How can a binder cover a greasy patch without stranding the polar groups around it? This site on a gammaproteobacterial prophage protein poses that problem. The target's C58, I82, P99 and L100 offer largely nonpolar surface, with charged side chains and exposed backbone close by. The binder is a nanobody, numbered sequentially along its chain, as is the target. Nothing here is measured: every structure and outcome is computed.

Target: MISTLKFNELEKRVVALELALTSMQRKGSVPEGMALLTTLATEMGLSTCKAEELARNCGVMIVRHGNGHAVHEAKFREAALIIIKGAKRKYGSKYWYHPLIGKFTMSVRPQL

Starting binder: EVQLVESGGGLVQAGGSLRLSCVASGIPIGRHLLAWYRQPPGNERDWVATIFYDSTGYADSVKGRFTVSRDNAKNTLYLQMNSLEPEDTATYYCWDATNNIWGQGTLVTVSS

The two are predicted to dock like this:
Amino acid sequence: MISTLKFNELEKRVVALELALTSMQRKGSVPEGMALLTTLATEMGLSTCKAEELARNCGVMIVRHGNGHAVHEAKFREAALIIIKGAKRKYGSKYWYHPLIGKFTMSVRPQL
Amino acid sequence: EVQLVESGGGLVQAGGSLRLSCVASGIPIGRHLLAWYRQPPGNERDWVATIFYDSTGYADSVKGRFTVSRDNAKNTLYLQMNSLEPEDTATYYCWDATNNIWGQGTLVTVSS
């Protein structure tokens, strides 16, 4: 079906595409040390609106990136864990409260 | 065993300056999420400023007038308040959000 020459050509193209994709992923999507706010919000179980409020009120670097934001990943993760650990739930409510981000909802993940 | 103690409050003329201190004992606070809150007479506690590592965040009402800082060697959180207005009259509290520990507060009164 495929000749040795055609197979070698396809292999070269696959390698070139993999290198180009890796370069785009490293350079073109998010600055080093930063992550998309939407990605981190989803991981922490927060709405994007509340994740933005968290970043701003906790002094986590937040910058515009495309139609959204990117944040300093390590600081955001640490601040978010502090807030989630310190959040309190009103009796009988699905809402949580923390003084730095007010009332919010979240998904709780079993780990860490 | 862990305590936060505010000091530096008092009576000050409008347009004046005051520096609040919050000394922590029993824990090092250098990597903690720390904040200043204030409670005006008859009102709820309002966020003022946050410091997390070298990053800071401020409420809009105090931006450009207040500066939060930390001296890790003295285990002390500071709030420098400039251009004070009567509306800044409140009891100011420091808060270690990492451990969910509040200080007892220091009263600031800004006279006209």

Every substitution is in the binder, and each design is compared with the parent, the best design up to that point.

In CDR2, T50 hydrogen-bonds to the backbone of target N57 and rests against target C58. Is T50->A a gain-of-affinity substitution? No, predicted affinity falls sharply, and no reliable binding mode emerges. Alanine lacks both the hydroxyl and the branching methyl, so it probably gives up the bond and the fit together.

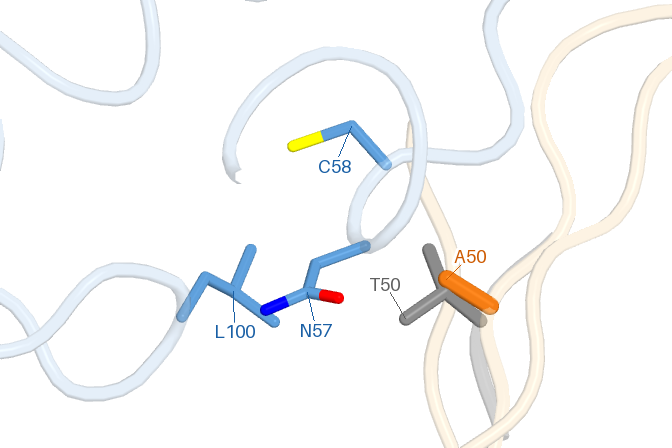
T50->A near target N57, C58 and L100, with the old side chain gray, the new one orange and target residues blue. These views use one predicted model apiece and draw its polar contacts as dashes; the description keeps to bonds found in a majority of the models.

R31 in CDR1 only grazes target E78, while G57 in CDR2 grazes target R56 and G59. True or false: R31->G/G57->S would favor binding. True, by a large predicted margin, and this design becomes the parent. Binder S57 hydrogen-bonds to the backbone of target R56, G31 stays marginal, and binder F52 loses contact with target I82. The new bond is a plausible cause, though the substitutions are not tested separately.

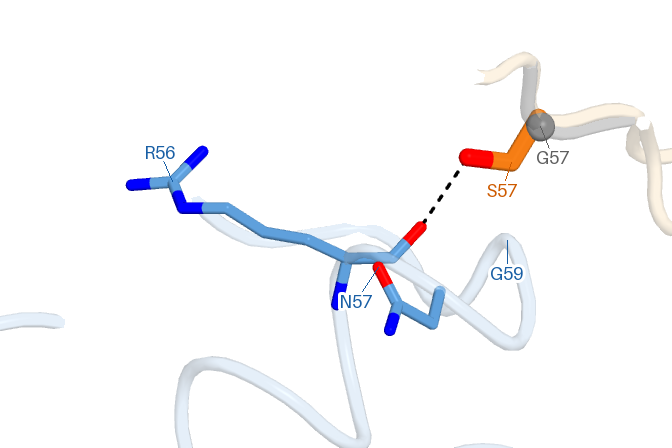
G57->S near target R56, N57 and G59, with the old binder overlaid on the new pose.

F52 in CDR2 lies against target K75, E78 and A79. Is F52->K worth synthesizing for tighter binding? No, it is predicted to bind far worse, with no dependable pose. Lysine might pair with E78, but it also brings positive charge near K75 and probably cannot replace the ring's broad surface.

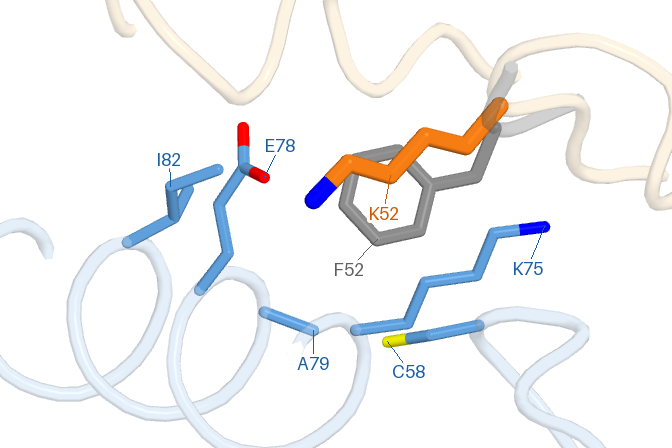
F52->K overlaid on the parent's pose, near target C58, K75, E78, A79 and I82.

What is the expected affinity change for T50->N, which replaces the threonine touching target N57 and C58? A large decrease, and the model cannot place the binder with confidence. Asparagine can form hydrogen bonds, but its longer, flat amide probably fits poorly where threonine holds a hydroxyl and a methyl close to the main chain.

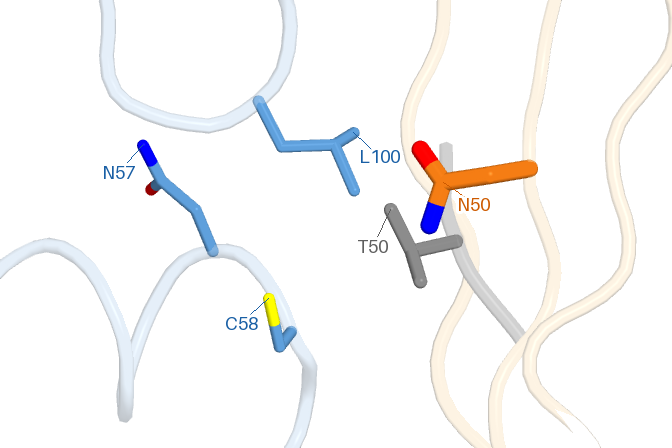
T50->N near target N57, C58 and L100.

L33 in CDR1 sits against target C58, I82 and L100, and A97 in CDR3 brushes the latter two. Where does L33->P/A97->I land relative to the parent? Far below it in the prediction, without a settled pose. Proline shortens the nonpolar reach and constrains the backbone, while isoleucine adds bulk. Either could be responsible.

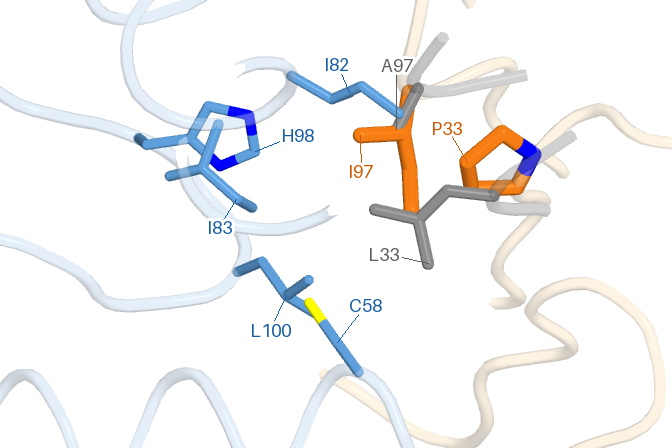
L33->P/A97->I near target C58, I82, I83, H98 and L100.

Does F52->V/N100->W damage the interface, given that F52 covers target K75, E78 and A79 and that N100, in CDR3, skims target K88? Yes, predicted binding suffers greatly, and the docking becomes uncertain. Valine is nonpolar but may be too short to stand in for the ring, although the bulky tryptophan could also contribute.

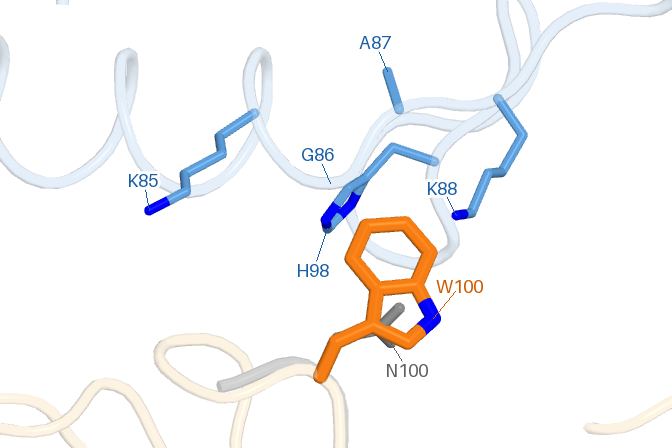
N100->W overlaid on the parent's pose, near target K85, G86, A87, K88 and H98.

Binder S57 bonds to the backbone of target R56, and T98 in CDR3 lightly touches target I82. Does S57->E/T98->G gain affinity? No, computed affinity drops steeply, with no trustworthy pose. Glutamate cannot donate a hydrogen bond as serine does, and glycine may loosen CDR3, but their effects cannot be separated.

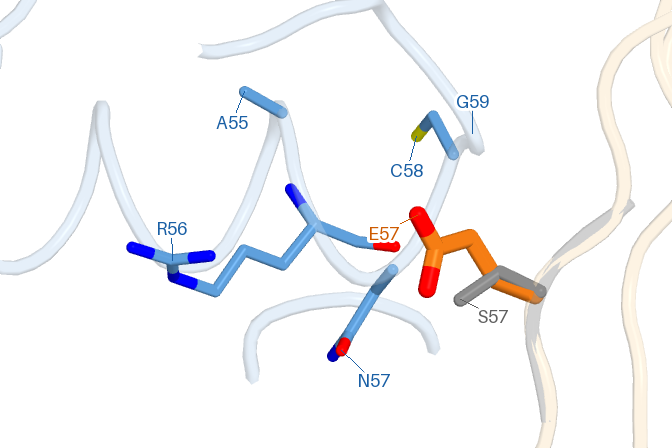
S57->E overlaid on the parent's pose, near target A55, R56, N57, C58 and G59.

True or false: S57->D alone, replacing the serine bonded to target R56, would favor binding. False; it is predicted to disfavor binding strongly, and the binding mode is unresolved. An acid near an arginine sounds attractive, but serine's partner is the backbone. A carboxylate would probably be repelled by carbonyl oxygens there and be costly to strip of water.

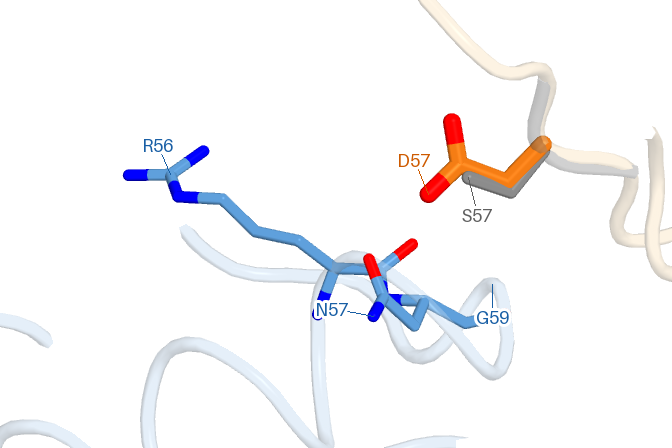
S57->D overlaid on the parent's pose, near target R56, N57 and G59.

Is S57->N, a neutral replacement for that same hydrogen-bonding serine, worth making? No, the prediction is weaker binding, though the loss is smaller than with aspartate. The asparagine keeps the bond to the backbone of target R56, but binder Y37, in the framework, loses its bond to the backbone of target L100. The larger side chain may nudge the binder out of register.

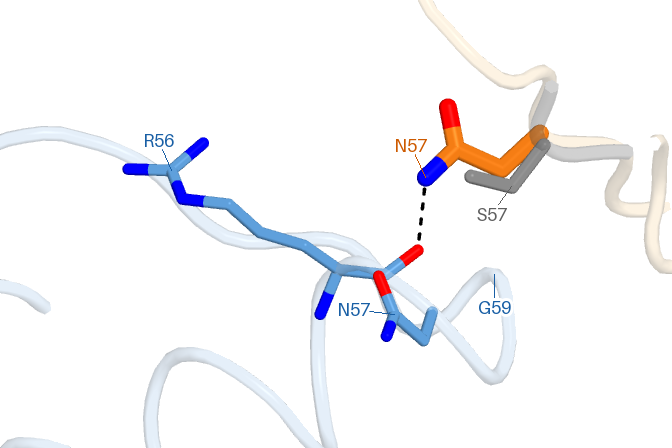
S57->N near target R56, N57 and G59.

What affinity change is expected when L33->D replaces the leucine touching target C58, I82 and L100? A large decrease, with no convincing pose. Aspartate is similarly branched, but it would probably bury a charge among nonpolar side chains that offer it no partner.

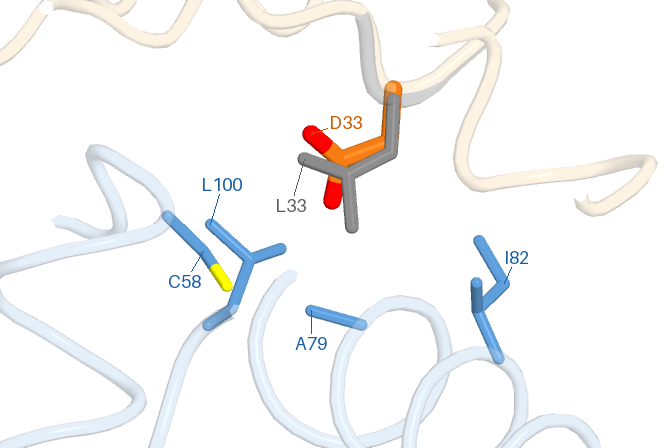
L33->D overlaid on the parent's pose, near target C58, A79, I82 and L100.

D54 in CDR2 has no persistent contact with the target. Where does D54->L land? Its predicted binding is far below the parent's. Leucine makes no lasting contact either, so the contacts do not explain the loss. Aspartate may support the CDR2 turn or supply a useful charge near target K75.

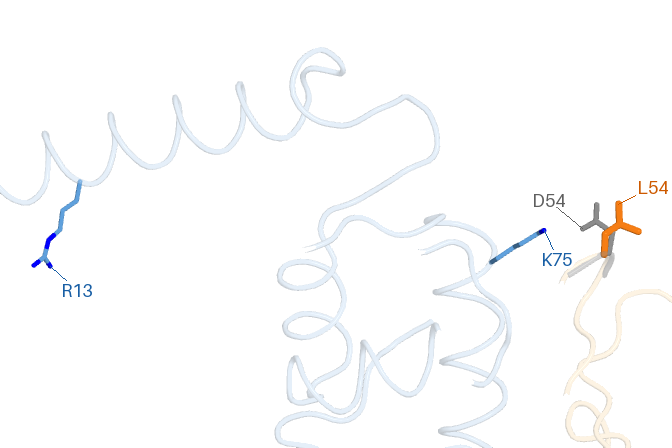
D54->L near target R13 and K75.

Does D54->P/N100->Y, changing that unengaged aspartate and the asparagine skimming target K88, harm the interface? Yes, modelled binding weakens. P54 remains unengaged, while binder Y100 lies against target G86, K88 and P99, and binder L33 reaches target A79. Binder Y53 gains a backbone hydrogen bond to target K75, but loses its packing against K75 and E78 and its bond to E78. Disturbing CDR2 may cost more than the added contacts return.

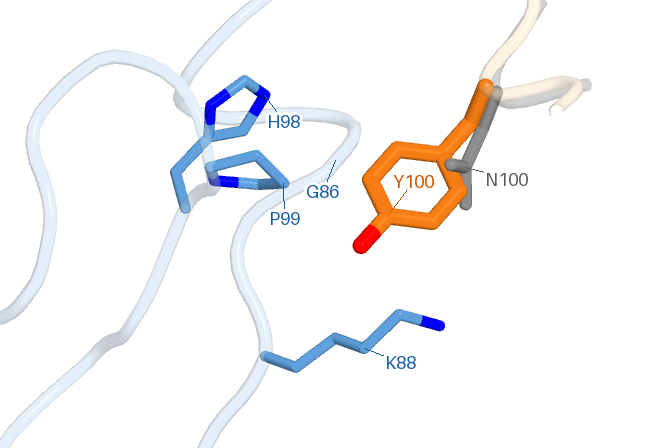
N100->Y near target G86, K88, H98 and P99.

Binder A97 makes only glancing contact with target I82 and L100. Is A97->V a gain-of-affinity substitution? Yes, predicted affinity improves, and this design becomes the parent. Valine settles against target L100, probably filling space that alanine leaves open. The binder's W47, F52 and T98 gain contact with target L100, V60 and I82, respectively. Meanwhile binder L33 and W95 let go of target L100, and binder W102 leaves target P99.

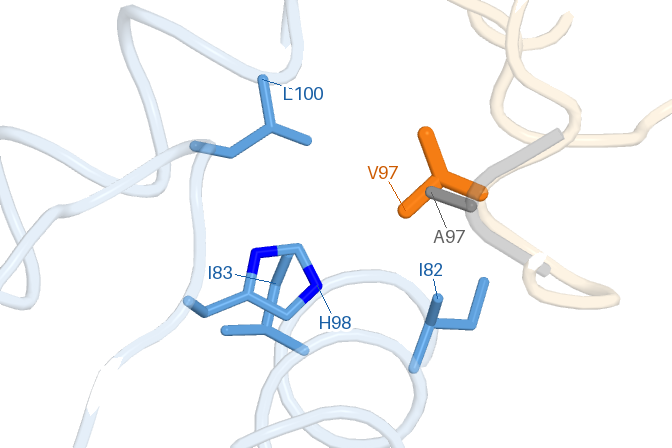
A97->V near target I82, I83, H98 and L100.

T50 still bonds to the backbone of target N57 and touches target C58. True or false: T50->Y would favor binding. False; computed binding is far poorer, and no clear pose is found. Tyrosine has a hydroxyl, but at the far end of a ring that is probably too large for this space.

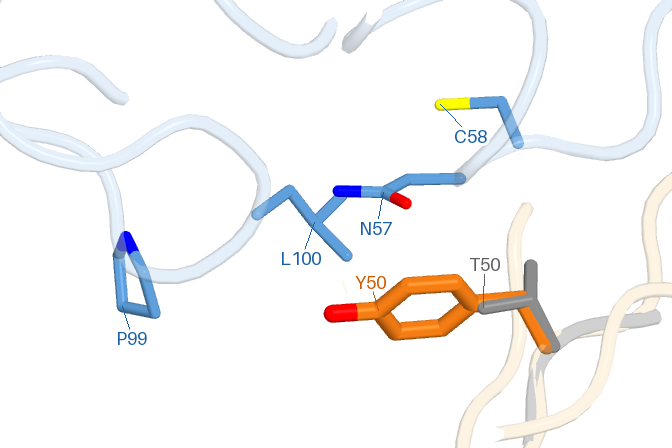
T50->Y near target N57, C58, P99 and L100.

L33 now touches target C58 and I82, beside T50 at target N57 and C58. Is L33->R/T50->S worth synthesizing? No, it is expected to bind much worse, and its placement is unreliable. Arginine brings bulk and charge to a nonpolar patch, while serine keeps threonine's hydroxyl but drops its methyl. The pair cannot show whether serine alone would be tolerated.

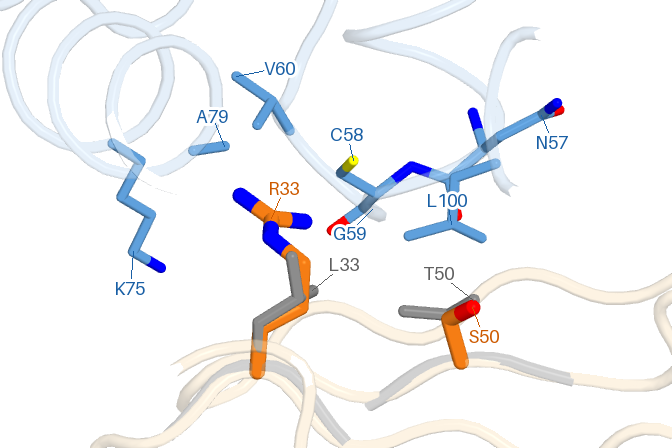
L33->R/T50->S overlaid on the parent's pose, near target N57, C58, G59, V60, K75, A79 and L100.

Binder S57 retains its bond to target R56, and N100 now has no steady partner. What is the expected affinity change for S57->G/N100->D? A decrease. Glycine merely brushes target R56 and G59, and D100 finds no partner. Binder F52 and T98 also lose their contacts with target V60 and I82, respectively. The result is consistent with a useful serine bond, although the added charge may matter too.

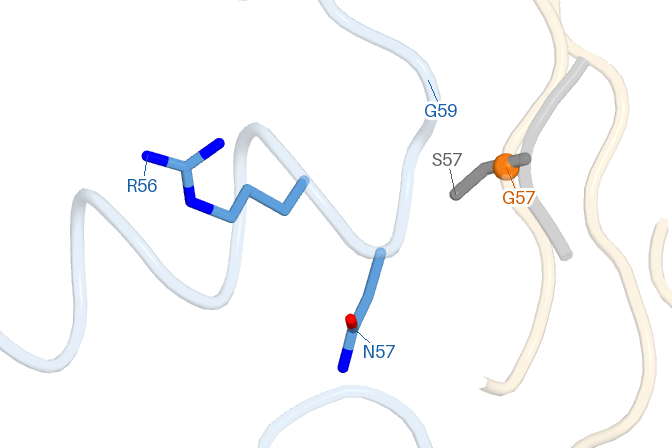
S57->G near target R56, N57 and G59.

Where does L33->K land, with lysine replacing the leucine against target C58 and I82? Far below the parent in predicted binding, with no well-defined pose. As aspartate alone also fares badly here, the patch seems to reject charge of either sign.

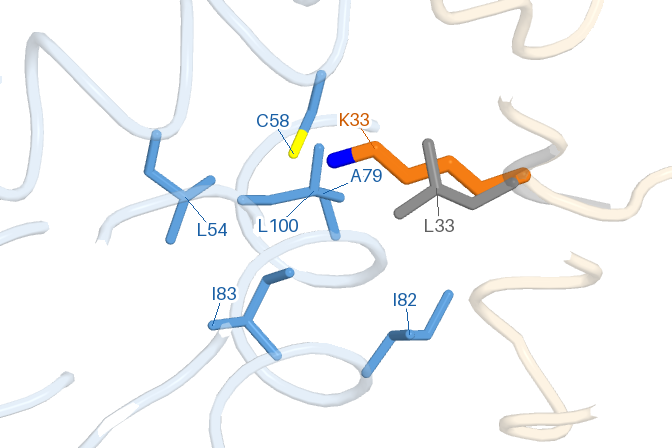
L33->K overlaid on the parent's pose, near target L54, C58, A79, I82, I83 and L100.

S55 in CDR2 rests on target G59 and hydrogen-bonds to its backbone. Does S55->G damage the interface? No, it is predicted to benefit binding, and the substitution is kept. Glycine gives up the bond and only grazes G59, but binder D54 now forms a salt bridge with target K75. Binder S57 also meets target N57, and binder L33 regains target L100. Glycine's backbone freedom may let the turn settle more favorably.

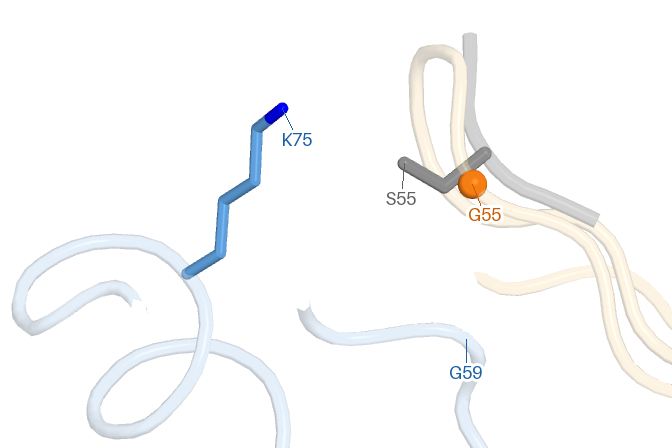
S55->G near target G59 and K75.

The best design overall carries R31->G/S55->G/G57->S/A97->V. It is predicted to bind far better than the starting nanobody, with a confidently modelled interface.

Final binder: EVQLVESGGGLVQAGGSLRLSCVASGIPIGGHLLAWYRQPPGNERDWVATIFYDGTSYADSVKGRFTVSRDNAKNTLYLQMNSLEPEDTATYYCWDVTNNIWGQGTLVTVSS

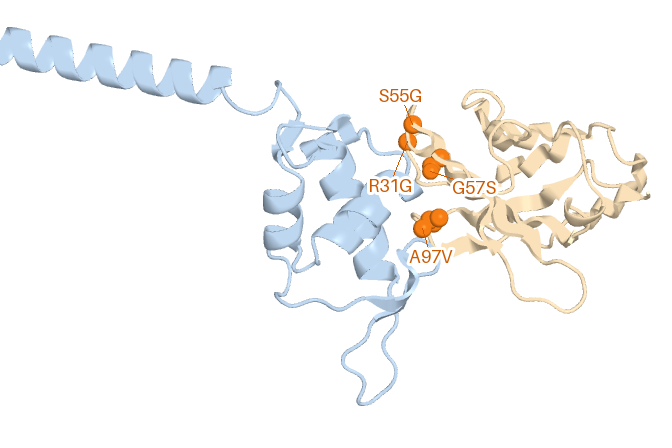
The final complex, with the target pale blue, the binder pale orange and side chains that differ from the start as orange spheres.

What does this target want from a binder? The predictions favor uncharged, moderately sized side chains over its C58, I82 and L100: leucine at binder position 33 and valine at 97, with T98 alongside. They favor threonine at binder 50 and serine at 57, compact hydroxyl side chains that reach the backbone of target N57 and R56. The binder's Y37, W47 and W95 add aromatic surface around target N57 and H98 to L100, although they are never varied here.

Along the target helix bearing K75, E78 and A79, the predictions favor keeping the binder's F52, Y53 and D54, followed by glycine at 55, so that the rings cover the helix and the acid pairs with K75. They disfavor charge at binder 33, smaller or larger replacements at 50, loss of the ring at 52, leucine at 54, and acids or extra bulk at 57.